# Reading a nanobody interface, one side chain at a time

A tryptophan, one of an adjacent pair on a helix, is the landmark of this site on a metallo-beta-lactamase domain-containing protein from unclassified Euryarchaeota. The binder is a 119-residue nanobody with three binding loops, CDR1 to CDR3.

Target sequence: MNGIIILKSSVEWSAGGITLSVTHSPGHAPGHCTFHGHGVYHAGDLLFTAASGRVDLPGSDPTAQWWSVLFARGILRDLPQDWRLIPGHRYDWIDGSTPDWVSVAEALAHNYALNARELEVFKNLPFQRFDDDIAA

Starting nanobody: QVKLQESGGGLVQPGGSLRLSCASSVPISSFNAMGWYRQAPGKQRELVAGITVEGLTAYADSVKGRFTISRDDAKNTVFLQMNSLTTEDTAVYYCNAFLLRRLRVYEYWGQGTQVTVSS

Predicted structure:
Amino acid sequence: MNGIIILKSSVEWSAGGITLSVTHSPGHAPGHCTFHGHGVYHAGDLLFTAASGRVDLPGSDPTAQWWSVLFARGILRDLPQDWRLIPGHRYDWIDGSTPDWVSVAEALAHNYALNARELEVFKNLPFQRFDDDIAA
Amino acid sequence: QVKLQESGGGLVQPGGSLRLSCASSVPISSFNAMGWYRQAPGKQRELVAGITVEGLTAYADSVKGRFTISRDDAKNTVFLQMNSLTTEDTAVYYCNAFLLRRLRVYEYWGQGTQVTVSS
Repeated sequence: MNGIIILKSSVEWSAGGITLSVTHSPGHAPGHCTFHGHGVYHAGDLLFTAASGRVDLPGSDPTAQWWSVLFARGILRDLPQDWRLIPGHRYDWIDGSTPDWVSVAEALAHNYALNARELEVFKNLPFQRFDDDIAA
Repeated sequence: QVKLQESGGGLVQPGGSLRLSCASSVPISSFNAMGWYRQAPGKQRELVAGITVEGLTAYADSVKGRFTISRDDAKNTVFLQMNSLTTEDTAVYYCNAFLLRRLRVYEYWGQGTQVTVSS
């Protein structure tokens, strides 16, 4: 088994050769990916502004999601801190507003999933323990 | 060139223990994360345990409480202590490592070590 990496998953734009990095981030769904480049981190259903995507659906895997969140933390720490984290769904920020994005710095500082220190903490976050698919 | 080499696999009876080692040709502190995956015949490869450079860990539900991942940066080695083994743990175990650079993710894999739990 050779090392297989997401080395150069790229999207070319006809206007100017744009390259985005694609990272496999299973958990919400087995095929879930995130994308980053050009000032943005498109988090999909891995991360929202203050939370993470649900993992109680068919095909979801809470441990895979946790591992993917740890990966995302590493990537975000290495990105310019003024880049924008763009979630797949708009849910509440820490102040109750529903912004379209937060800075990477803000996400690292305040996102509850990114700041969980253990899987059991992650699994017990309020947005993980609800019976429905949204945080109240 | 990054090389990961697993060792410590073998045949063990149910209820037994094994300790897997993954030696790296480069300092493991250079990787952002390392982990163990396993693949049983006819199944997809699955995450068993992972550990970040910061020491944060993740475990598959099926092994939690029985397996412990650890790292020894001085020895450039990651370990998987496997206790209370069952036949369901029979698989090839692969070590991997991730190197995160600004815009790229690099992933490295060992060749695998067989673990067989059988009476």

Every structure and outcome here is computed, and none has been tested experimentally. Numbering runs sequentially along each chain and follows no antibody scheme. Each candidate makes one substitution in the parent sequence, the best nanobody so far, and is compared with it.

## The CDR2 loop

What does asparagine in place of Glu54 do?

Prediction: Binding is weaker, so the parent sequence stays. The side chain shortens and loses its charge, but neither nanobody has a reliable placement on the target, so contacts cannot explain the result.

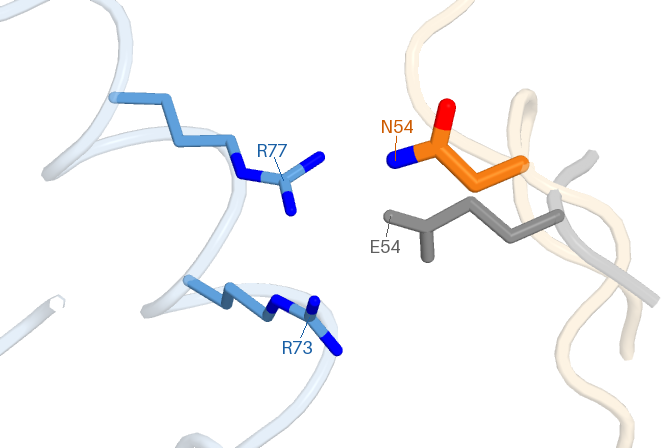
Asparagine in place of Glu54 near target Arg73 and Arg77, with the old side chain gray, the new one orange and target residues blue. In every panel, a dashed line is a polar contact in that particular model; the discussion ignores those that don't recur across predictions.

Next door, how does aspartate in place of Val53 fare?

Prediction: The modelled interface improves greatly, and this becomes the parent sequence. The nanobody now has a credible pose, with Asp53 forming a salt bridge to Arg77 on a target helix. Valine cannot pair with that positive charge, so the new acid probably helps anchor the loop.

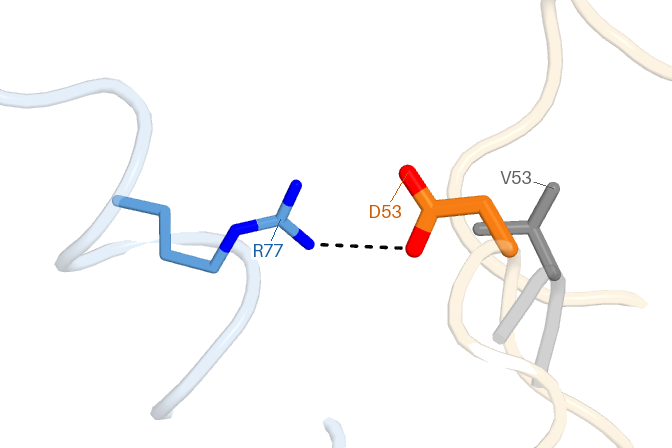
Aspartate in place of Val53, with target Arg77.

## CDR3 beside the strands

What follows from leucine in place of Arg104?

Prediction: The substitution is tolerated, without enough benefit to be kept. Arginine only grazes the target's Ser21, and leucine grazes Ser21 and Glu12. Elsewhere, binder Glu107 gains packing against target Leu7, while binder Tyr37 loses its hydrogen bond to target Trp67. These changes may offset each other.

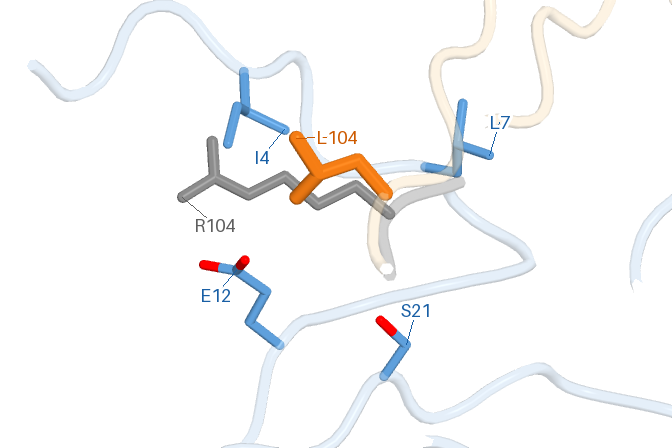
Leucine in place of Arg104, with target Glu12 and Ser21.

## CDR2 along the helices

How does phenylalanine in place of Leu56 compare?

Prediction: The modelled interface deteriorates, and leucine stays. Leucine rests against the target's Leu70 and Arg117. The ring adds Trp66 and Arg73, but binder Glu54 stops packing against Arg73. Touching more residues need not mean fitting better.

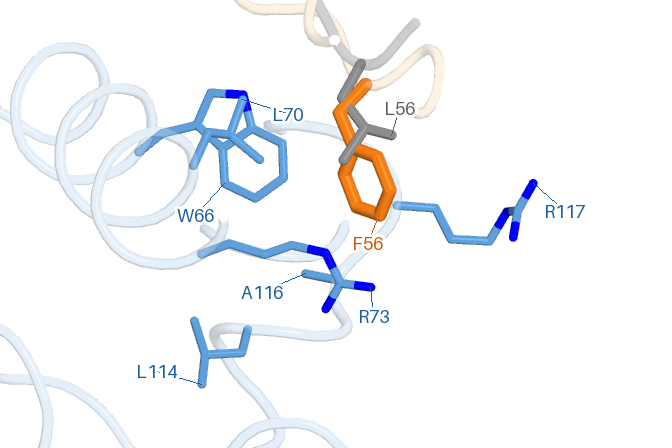
Phenylalanine in place of Leu56, with target Trp66, Leu70, Arg73 and Arg117.

What happens with serine in place of Thr52?

Prediction: Binding is much weaker, so threonine remains. It packs against the target's Trp67 and Leu70, whereas serine only brushes Trp67. Binder Glu54 also loses its packing on target Arg73, and a new salt bridge from binder Asp61 to target Lys123 does not compensate. Threonine's extra methyl group probably fills out this hydrophobic contact.

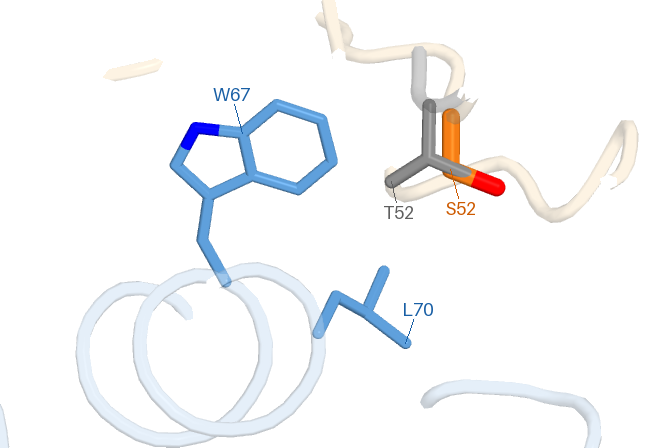
Serine in place of Thr52, with target Trp67 and Leu70.

And leucine in place of Glu54?

Prediction: This is severely damaging and is discarded. Glutamate packs against the target's Arg73 and Arg77 and forms salt bridges with both. With leucine, the nanobody no longer has a dependable pose, suggesting that those charge pairs help position it.

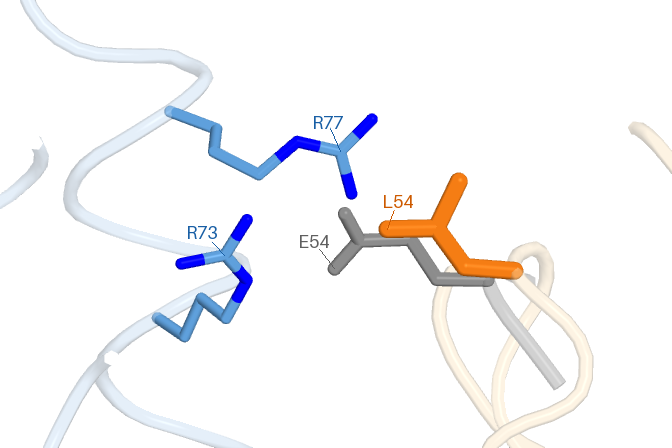
Leucine in place of Glu54, overlaid on the parent sequence's pose, with target Arg73 and Arg77.

## The end of CDR3

What comes of aspartate in place of Glu107?

Prediction: The modelled interface is essentially unchanged, and glutamate stays. It only skims the target's Ile5 and Lys8, and the shorter aspartate makes no lasting contact. There seems to be little to lose in this pose.

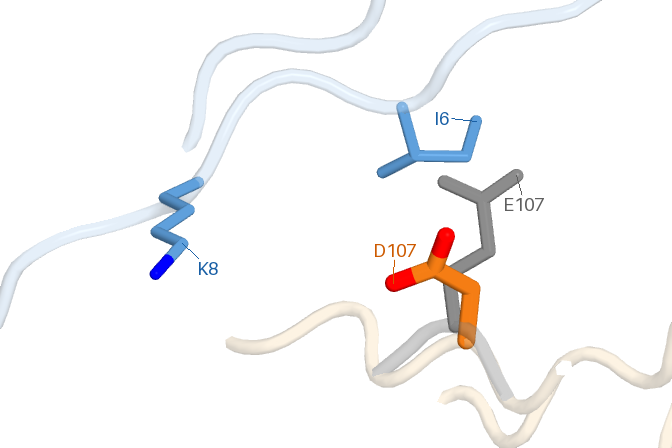
Aspartate in place of Glu107, with target Ile6 and Lys8.

What about threonine in place of Tyr108?

Prediction: The substitution is advantageous and joins Asp53 in the parent sequence. Neither side chain holds a steady target contact, so the effect is probably indirect. The pose shifts, and binder Asn32 now packs against target Gly74 and hydrogen-bonds to its backbone and to Asp78. Meanwhile, binder Thr52 stops packing against target Trp67, as does binder Leu100 against target Gly74.

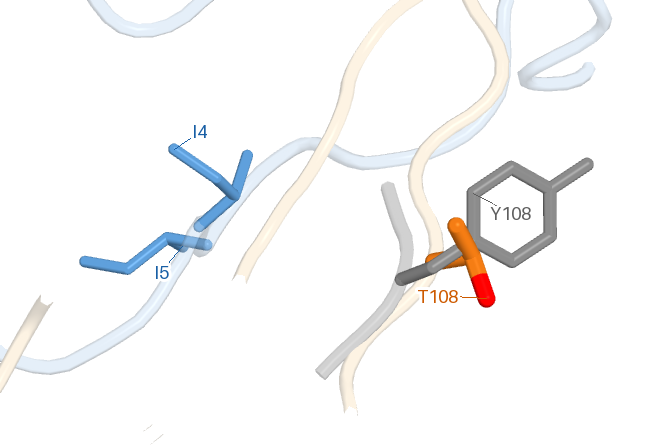
Threonine in place of Tyr108, with target Ile4 and Ile5.

## CDR2 and CDR1 on the helical face

In this shifted pose, how does phenylalanine in place of Leu56 fare?

Prediction: Binding is again weaker, and leucine is retained. The ring keeps leucine's contacts with target Leu70 and Arg117 and adds Arg73. No lost contact explains the decline, though a flat, rigid ring may fit less comfortably.

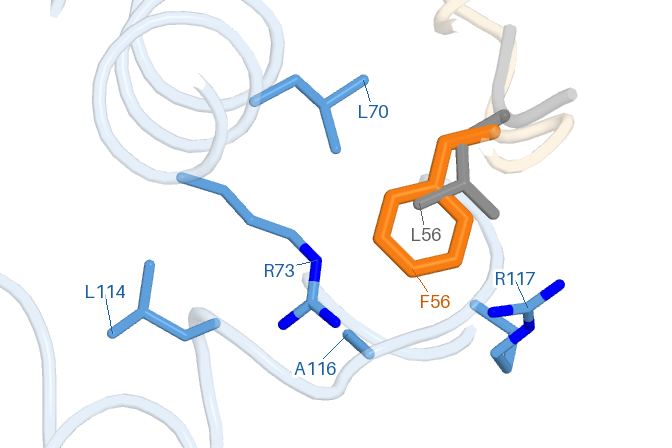
Phenylalanine in place of Leu56, with target Leu70, Arg73 and Arg117.

What does glutamate in place of Asp53 do?

Prediction: The longer acid is tolerated but offers no clear gain, so aspartate stays. Both form a salt bridge with the target's Arg77, suggesting that charge matters more than length here.

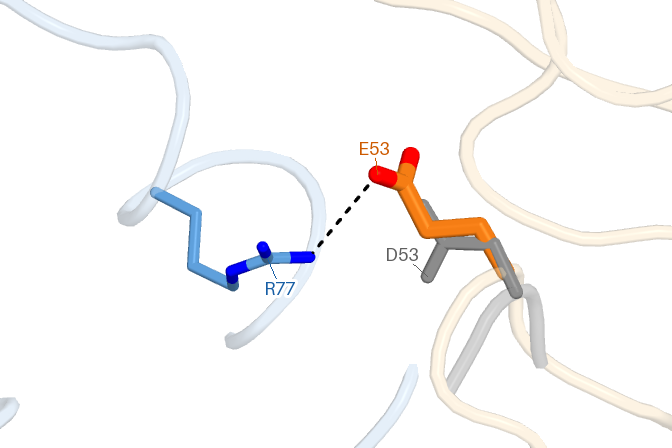
Glutamate in place of Asp53, with target Arg77.

Over in CDR1, what follows from lysine in place of Asn32?

Prediction: The modelled interface improves, and Lys32 enters the parent sequence. Asparagine's hydrogen bonds to target Gly74 and Asp78 give way to packing against both and a salt bridge with Asp78. That pairing plausibly outweighs lying near the target's positive Arg77. The pose also shifts, bringing binder Leu103 against target Leu79 and binder Glu107 against target Lys8, which may contribute.

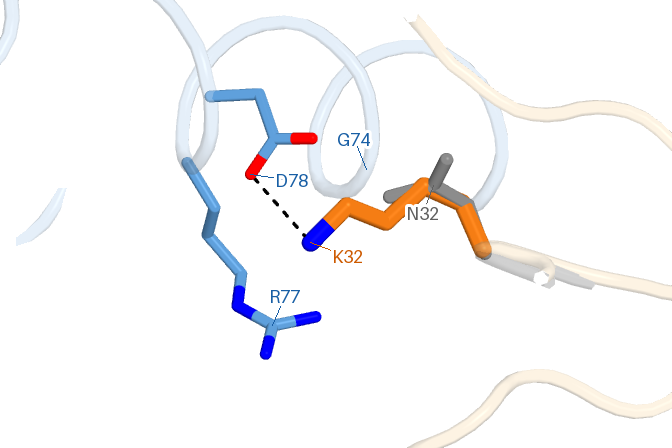
Lysine in place of Asn32, with target Gly74, Arg77 and Asp78.

With Lys32 present, how does leucine in place of Glu54 compare?

Prediction: Binding is weaker, though the drop is smaller than before, and glutamate stays. Leucine still packs against the target's Arg77 but cannot form glutamate's salt bridges with Arg73 and Arg77. Packing alone appears insufficient.

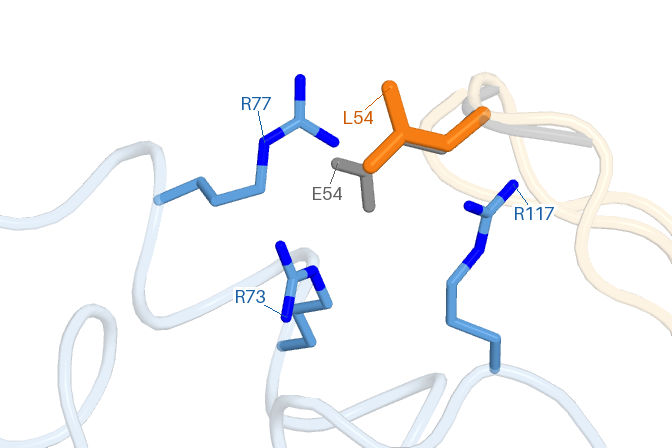
Leucine in place of Glu54, with target Arg73 and Arg77.

What about glutamine in place of Glu54?

Prediction: This is damaging too and is set aside. Glutamine packs against target Arg77 and hydrogen-bonds to Arg73, but both salt bridges disappear, as does binder Glu107's packing against target Lys8. Since glutamine is nearly the same shape as glutamate, the missing charge is the likely cause.

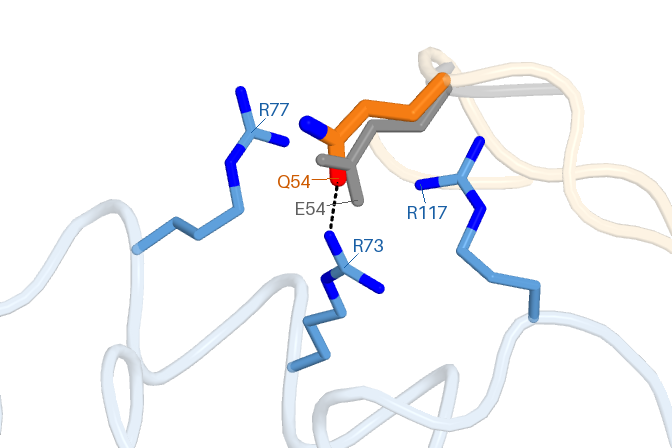
Glutamine in place of Glu54, with target Arg73 and Arg77.

## The loop and helix edges

How does glutamine in place of Glu107 fare?

Prediction: Binding is about the same, so the parent sequence stands. Glutamate now packs against target Lys8 and hydrogen-bonds to Ser9 and its backbone. Glutamine keeps the packing and bonds to Lys8's backbone instead, while binder Tyr37 and Arg45 gain contact with target Leu7. This charge seems dispensable.

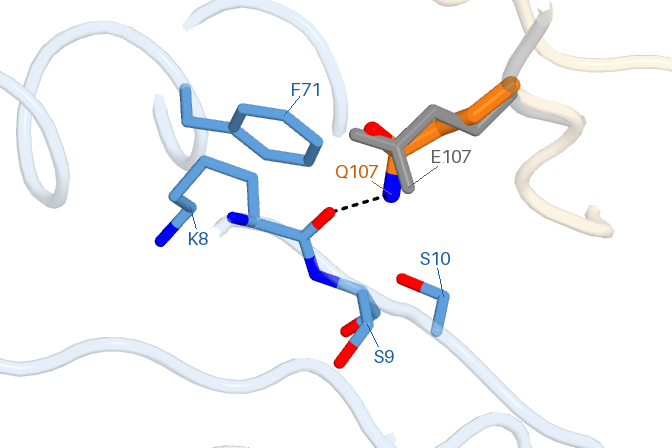
Glutamine in place of Glu107, with target Lys8 and Ser9.

Back in CDR2, what does tyrosine in place of Leu56 do?

Prediction: The modelled interface deteriorates, and leucine remains. Tyrosine adds target Trp66 and Arg73 to leucine's partners, Leu70 and Arg117, but binder Val105 loses its packing against target Ser10. As with phenylalanine, aromatic bulk may disturb the fit.

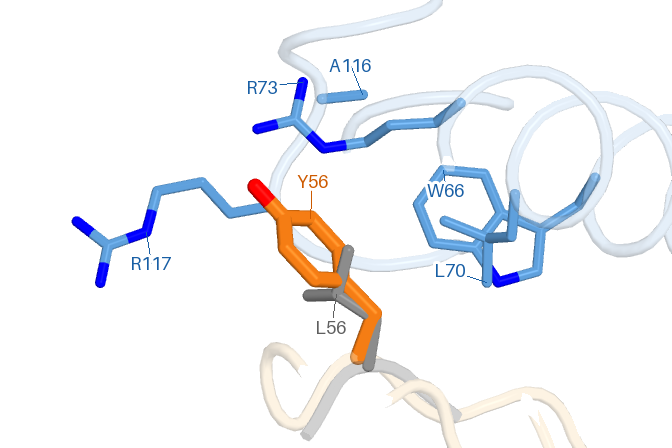
Tyrosine in place of Leu56, with target Trp66, Leu70, Arg73 and Arg117.

## What the target favors

The best design carries Lys32, Asp53 and Thr108. Its modelled interface is confidently placed and far better than the starting one.

Final nanobody: QVKLQESGGGLVQPGGSLRLSCASSVPISSFKAMGWYRQAPGKQRELVAGITDEGLTAYADSVKGRFTISRDDAKNTVFLQMNSLTTEDTAVYYCNAFLLRRLRVYETWGQGTQVTVSS

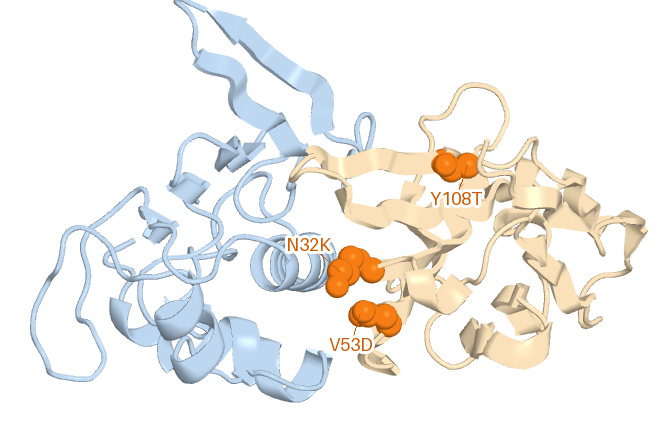
The final complex, with the target pale blue, the binder pale orange and side chains that differ from the start as orange spheres.

The predictions favor matching the charges along the target's helix. That means an acid of either length at binder position 53 for Arg77, glutamate at 54 for Arg73 and Arg77, and lysine at 32 for Asp78. Against target Leu70, they favor threonine at binder position 52 and leucine at 56.

Hydrophobic packing supports these contacts in the model, although these binder positions remain untested. Binder Ala33, Leu47 and Ala58 meet target Trp67, while binder Phe98, Leu100, Leu103 and Val105 cover a patch including target Phe71, Ile75, Leu79 and Trp83.

Threonine is preferred over tyrosine at binder position 108, apparently indirectly. Position 107 accepts the substitutions tried. So does 104, but only in an earlier pose, before Arg104 forms its salt bridge with target Glu12. The predictions argue against neutralizing Glu54, trimming Thr52 to serine, or putting an aromatic ring at binder position 56.